Q: The target is a WXG100 family type VII secretion target from Nocardioides.

Target sequence: MSHPSEFGHGDGVLHRAADLVSDARRDLAAQARTLDAQVAGVRGRWGGAGAAAFFRLHQAWTEQQEAVTGALDGLSSALVETERDNTGVDEEAGTFLADLIARLGAVRA

Starting nanobody, numbered sequentially: EVQLVESGGGLVQAGGSLRLSCAASGFIFRLNMMTWYRQAPGKEREWVAAIFPTGVTGYADSVKGRFTISRDNSKNTVYLQMNSLKPEDTAVYYCNVLLPDEDGEVVDYWGQGTQVTVSS

Backbone model:
């Protein structure tokens, strides 16, 4: 039996990773825009400390999502540029990507 | 078409509990914030609780600690567990979602409401 998939062929693996990152970034950004619009639509309707706390949590979440999407843009570009023969995914980038994908999977649920 | 159908209301004695359900259809439930409101006779409709797609929740001060909002994305259903009910909780309870229209502006969708009556 042969195992062609065992070749150390890196062709397109970083592009496929970059595509997954880009798709996750697009989905996350769309969710953030929708939630922003929903929260904006309820301002003025909800009062009290509970509403204020909820709006602060939403603001913190939004700020974190902006940082994540910015990092995803940078990572996606770097993966494509890195895939050519001078690259191999370095261990740090691979670890960051794996961790980020796991976190993004949790947000999608 | 968007539909929200509340159920679980009724008459209960003060100190009692009720669980409201809202079955949703016509939109992608798991991606949207869901909200409960209530309207007592002669009063304006007021916010009760909200839950994000992520499960983060918020409550009006008057119900915090007594009510719990939750969701089951597999059933497209949002719940309101109401404990330690008081006569002032008597109201019609409405499920709500705000959805973006084609221009990006959000539009309210409401259920028909379910009556909760708390006797003293």
């Amino acid at each position: 039996m042969s195992h062609p998939s065992e070749f150390g062929h890196g062709d397109g693996v970083l592009h496929r990773a970059a595509d997954l990152v880009s798709d996750a970034r697009r989905d996350l950004a769309a969710q953030a825009r929708t939630l922003d619009a929903q929260v904006a639509g309820v301002r003025g309707r909800w009062g009290g400390a509970g509403a204020a706390a909820f709006f602060r949590l939403h603001q913190a979440w939004t700020e974190q999502q902006e940082a994540v999407t910015g990092a995803l843009d940078g990572l996606s570009s770097a993966l494509v540029e890195t895939e050519r023969d001078n690259t191999g995914v370095d261990e740090e980038a691979g670890t960051f990507l794996a961790d980020l994908i796991a976190r993004l999977g949790a947000v999608r649920a | 078409e968007v539909q929200l159908v509340e159920s679980g209301g009724g008459l209960v004695q003060a100190g009692g509990s009720l669980r409201l359900s809202c079955a949703a259809s016509g939109f992608i439930f798991r991606l949207n914030m869901m909200t409960w409101y209530r309207q007592a006779p002669g009063k304006e409709r007021e916010w009760v609780a909200a839950i994000f797609p992520t499960g983060v929740t918020g409550y009006a001060d008057s119900v915090k600690g007594r009510f719990t909002i939750s969701r089951d994305n597999s059933k497209n259903t949002v719940y309101l567990q109401m404990n330690s009910l008081k006569p002032e909780d008597t109201a019609v309870y409405y499920c709500n979602v705000l959805l973006p229209d084609e221009d990006g502006e959000v539009v309210d969708y409401w259920g028909q409401g379910t009556q909760v009556t708390v006797s003293s």

A: All structures and outcomes here come from computational prediction, not measurement, and real binding may differ.

Q: What does the nanobody change Y59->F do in CDR2?

A: It is predicted to be harmless but no help, so the baseline stays. Either ring only grazes target G50 and A51, suggesting the hydroxyl contributes little.

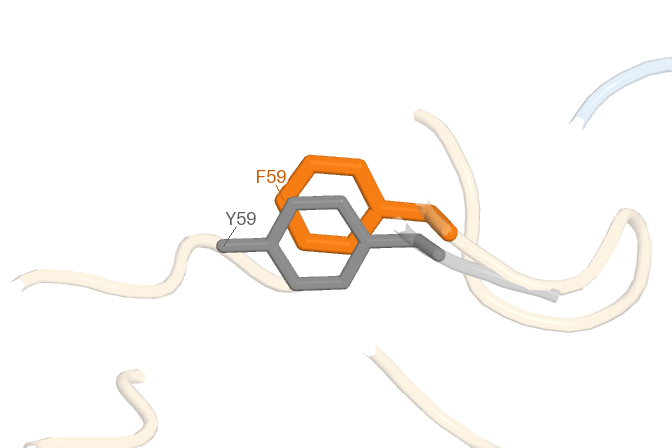
Y59->F, with no target residue near enough to draw; close-ups show old side chains gray, new ones orange and target residues blue. Only one of the repeated predictions is pictured each time, with dashes for its possible hydrogen bonds; only those that persist from model to model count as bonds in the text.

Q: What about N32->Q in CDR1 with F52->L in CDR2?

A: The modelled interface improves, and this becomes the baseline. Glutamine keeps asparagine's hydrogen bond to target Q38. Leucine still rests against target F54 and H58, but gives up the ring's contacts with L35 and V39. The contacts don't explain the gain, and neither change can be credited alone.

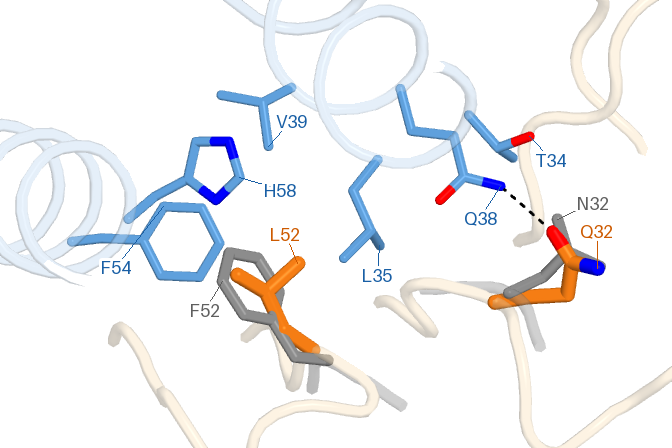
N32->Q and F52->L near target L35, Q38, V39, F54 and H58.

Q: Next, A50->W, L52->G and T54->P, all in CDR2?

A: They are expected to hurt badly, leaving no reliable binding arrangement. Tryptophan may crowd the spot where alanine meets target W46 and F54. Glycine removes leucine's packing, and proline may distort the loop where threonine touches target W61.

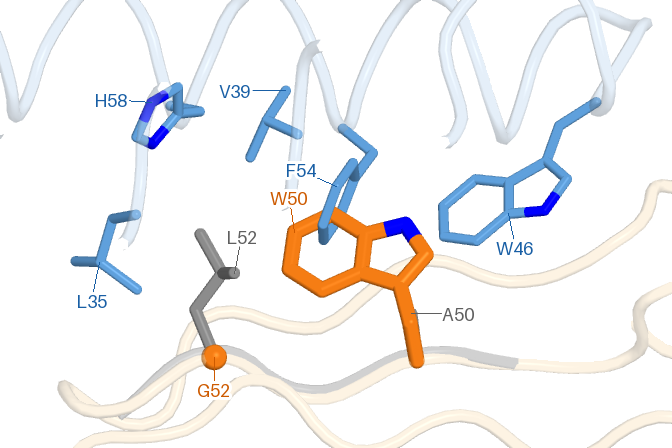
A50->W and L52->G, overlaid on the earlier pose, near target W46, F54 and H58.

Q: And T54->Y alone, in CDR2?

A: This design is predicted to bind more tightly and becomes the baseline. Threonine meets only target W61, whereas tyrosine also reaches L35 and hydrogen-bonds to H58. A large ring with a polar tip seems well suited to this partly hydrophobic, partly polar helical surface.

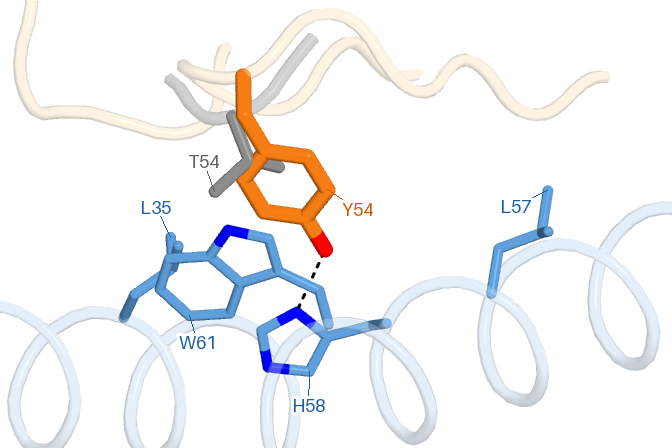
T54->Y beside target L35, L57, H58 and W61.

Q: How do L52->R and T57->N in CDR2 fare with D108->N in CDR3?

A: The modelled interface deteriorates sharply, and the nanobody's placement becomes uncertain. Arginine brings charge where leucine nestles among target L35, F54 and H58, while neutral asparagine cannot keep aspartate's salt bridge to target R45. Either could be costly. The replaced threonine only brushes target F54.

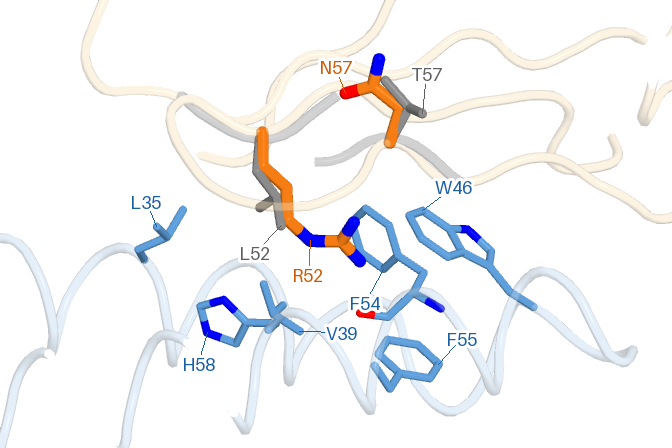
L52->R and T57->N, overlaid on the earlier pose, near target L35, F54 and H58.

Q: What comes of V56->L and Y59->P in CDR2, plus V106->I in CDR3?

A: They are expected to enhance affinity, and all are carried into the baseline. The longer leucine keeps target F54 and L57 and adds H58. Position 59 goes from marginal contact to a backbone hydrogen bond with target W46, perhaps because proline stiffens the chain. Isoleucine, like valine, touches target A37 and Q38.

Framework residues Y37 and W47 gain packing against target R45, while nanobody M33 and T35 lose contacts, including M33's backbone bond to target Q38. The trial cannot apportion the credit.

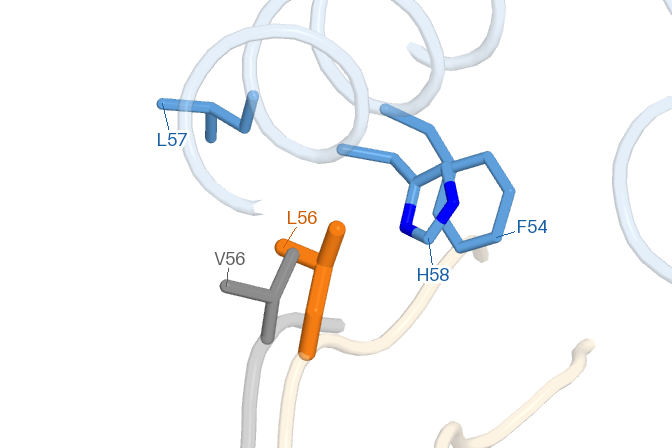
V56->L beside target F54, L57 and H58.

Q: What does Y54->S do in CDR2?

A: It is predicted to be harmful. Serine holds no lasting contact, forfeiting tyrosine's hold on target L35, W61 and H58, and nanobody L52 and L56 lose some packing too. A hydroxyl apparently needs the ring's reach to be useful here.

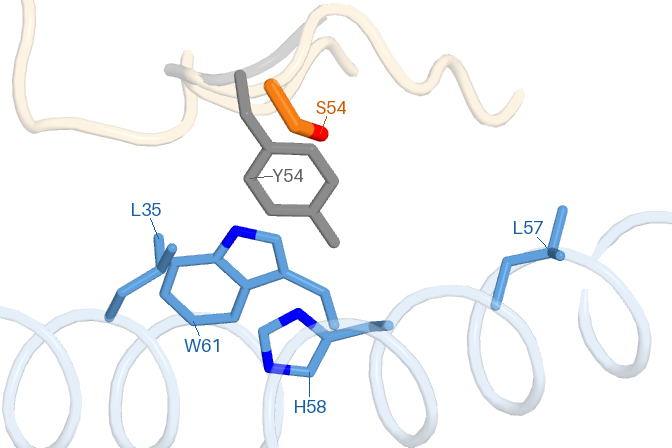
Y54->S near target L35, H58 and W61.

Q: And L52->M in CDR2?

A: The modelled interface is about as good, so leucine stays. Methionine keeps target V39 and F54 and trades H58 for L35, with mixed gains and losses elsewhere. This patch seems to accept either flexible hydrophobic side chain.

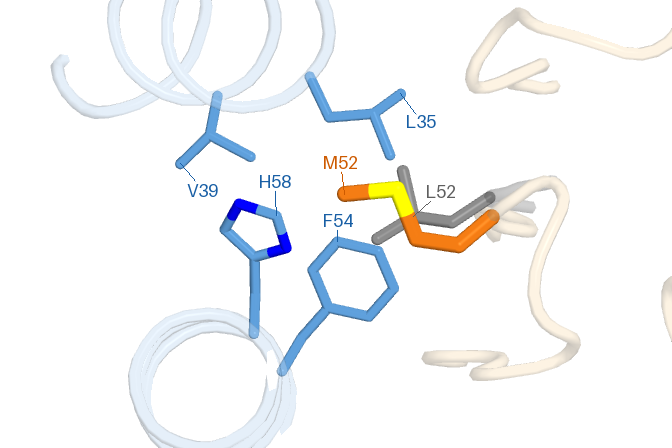
L52->M among target L35, V39, F54 and H58.

Q: How about L52->I in CDR2 with P100->S and D108->N in CDR3?

A: The design is predicted to bind far more weakly, with no dependable pose. Isoleucine branches nearer the backbone and may fit target V39, F54 and H58 poorly. Serine replaces a rigid proline lying against target T34, and the charge pairing with target R45 is removed again. That loss is a recurring suspect, but is never tested alone.

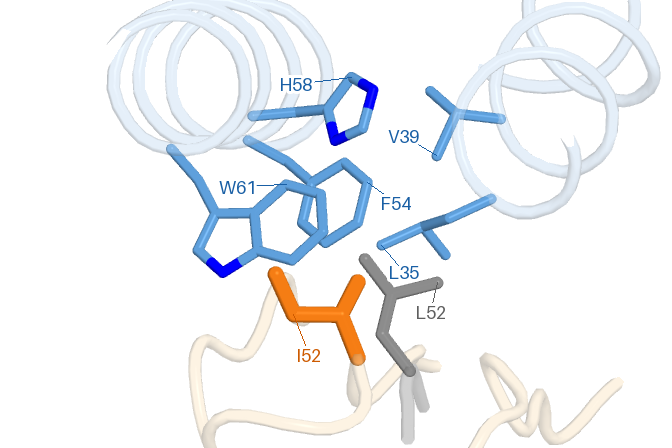
L52->I near target V39, F54 and H58.

Q: What follows from Q32->T in CDR1 with Y54->R and L56->M in CDR2?

A: They are expected to reduce affinity greatly, and no convincing complex emerges. Threonine may be too short to bond with target Q38 as glutamine does. Arginine puts charge where tyrosine covers target L35 and W61, and methionine alters leucine's fit against target F54, L57 and H58.

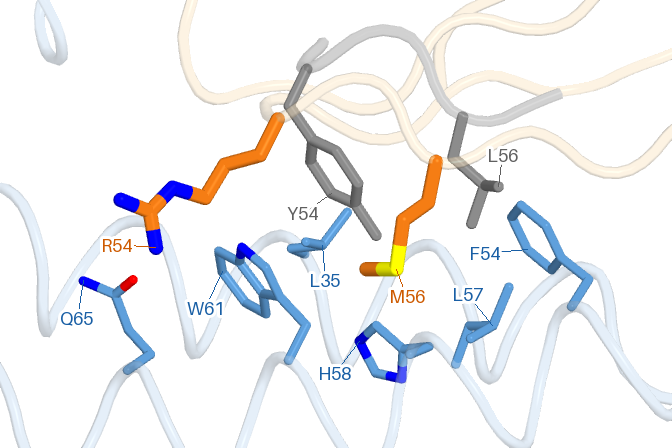
Y54->R and L56->M near target L35, F54, L57, H58 and W61.

Q: Next, Y54->M and G58->M in CDR2, with L99->H in CDR3?

A: The modelled interface deteriorates severely, leaving the pose in doubt. Methionine cannot reproduce tyrosine's hydrogen bond to target H58. Nanobody G58 lies close to target W46 and F54, possibly with little room for a side chain. Nanobody L99 only skims target Q38, so its role is unclear.

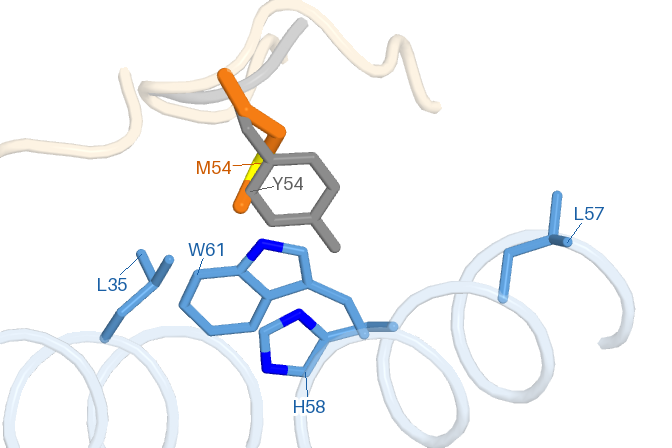
Y54->M, overlaid on the earlier pose, near target L35, H58 and W61.

Q: What about L56->Y in CDR2 and L99->W in CDR3?

A: The pair is predicted to be very harmful, with no trustworthy placement. Both add bulky rings, one where leucine already fits against target F54, L57 and H58, the other at the interface's edge near target Q38. Crowding is plausible at either.

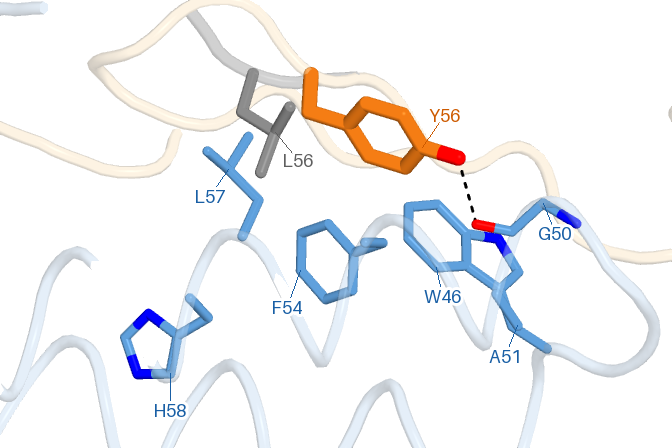
L56->Y near target F54, L57 and H58.

Q: And G58->H in CDR2 with L98->H in CDR3?

A: Expect these to hurt greatly. Unlike glycine, histidine at 58 presses against target W46, G50, A51 and F54, while histidine at 98 keeps leucine's backbone bond and packing with target Q38. However, nanobody P59 loses its bond to target W46, and nanobody Y37 and I106 lose packing. The added bulk may displace the nanobody, so more contact need not mean a better fit.

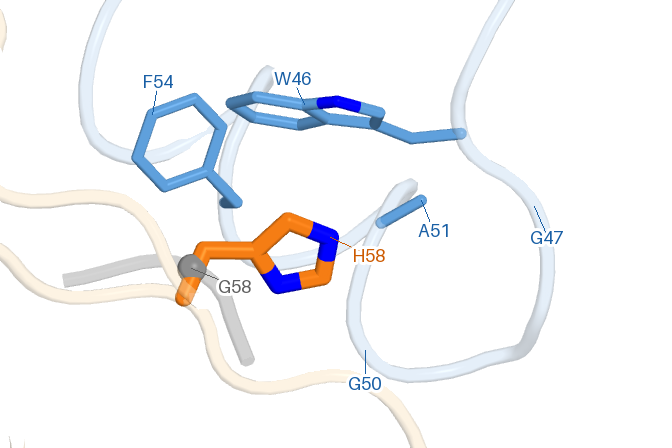
G58->H beside target W46, G50, A51 and F54.

Q: What does L98->M do by itself in CDR3?

A: Weaker binding is predicted. The backbone bond to target Q38 survives, but the side chain shifts from Q38 to G41. Nanobody M33 regains its bond to Q38, yet nanobody W47, P59 and I106 lose contacts. Leucine's particular shape probably seats the loop better.

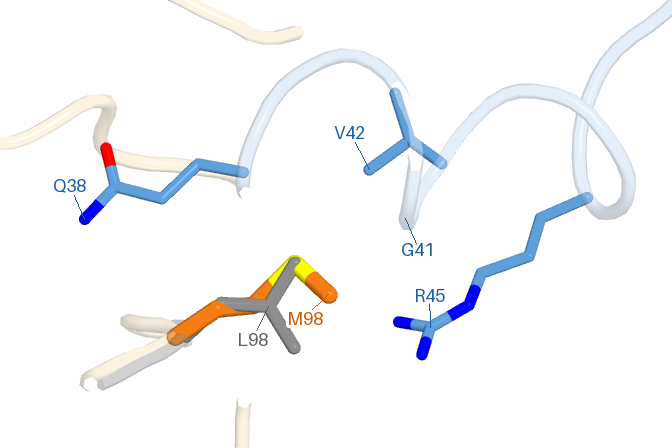
L98->M near target Q38, G41, V42 and R45.

Q: How does I106->V fare in CDR3?

A: It is predicted to be harmless, and the baseline keeps isoleucine. Both residues touch target A37 and Q38. This reversal suggests that the earlier triple change owes its gain mainly to L56, P59 or both.

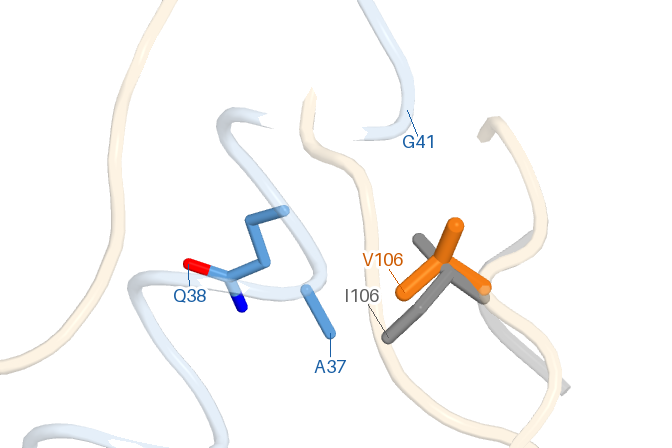
I106->V beside target A37, Q38 and G41.

Q: What about Q32->F in CDR1 with L98->I in CDR3?

A: The modelled interface deteriorates. Phenylalanine lies against target T34 and Q38 but cannot make glutamine's hydrogen bond. Isoleucine keeps leucine's Q38 contacts and adds target G41, while framework W47 slips off target V42 and R45. The missing bond may matter, though the changes aren't separated.

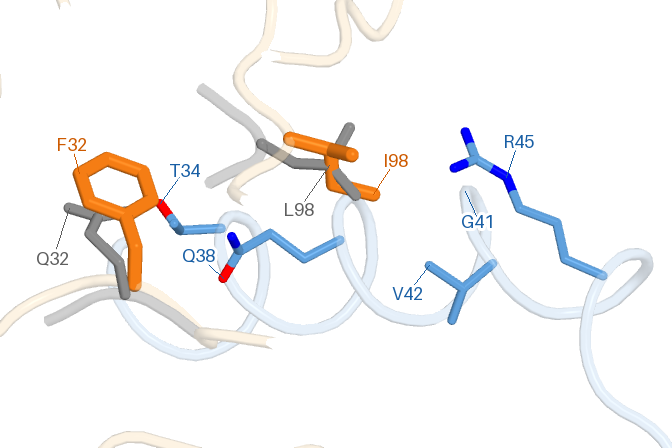
Q32->F and L98->I near target T34, Q38, G41 and R45.

Q: Which design comes out best overall?

A: The one carrying N32->Q, F52->L, T54->Y, V56->L, Y59->P and V106->I. Its interface is confidently modelled, and it is predicted to bind much more tightly than the start.

Final sequence: EVQLVESGGGLVQAGGSLRLSCAASGFIFRLQMMTWYRQAPGKEREWVAAILPYGLTGPADSVKGRFTISRDNSKNTVYLQMNSLKPEDTAVYYCNVLLPDEDGEIVDYWGQGTQVTVSS

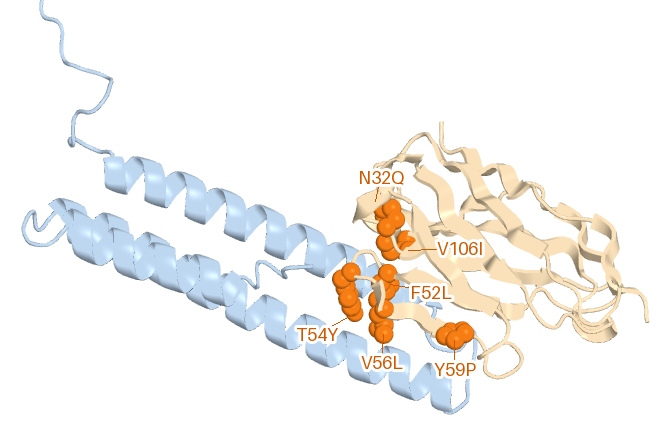
The final complex, with target pale blue, nanobody pale orange and changed side chains as orange spheres.

Q: What does this target want from a binder?

A: The predictions favor a CDR2 that covers the helical patch of target L35, V39, F54, L57, H58 and W61. That means leucine or methionine at 52, leucine at 56 and, with the clearest evidence, tyrosine at 54 for both packing and hydrogen bonding.

Around target Q38, they favor a hydrogen-bonding glutamine at nanobody position 32, leucine at 98, and isoleucine or valine at 106, with M33 packing alongside. At the target loop carrying R45 and W46, the favored design uses framework Y37 and W47, the backbone of P59 and the negative charge of D108.

The predictions argue against shrinking nanobody Y54 to serine or swapping L98 for methionine. More tentatively, since these appear only in combinations, they disfavor charge at nanobody positions 52 or 54, added bulk at 50 or 58, large rings at 56 or 99, and neutralizing D108.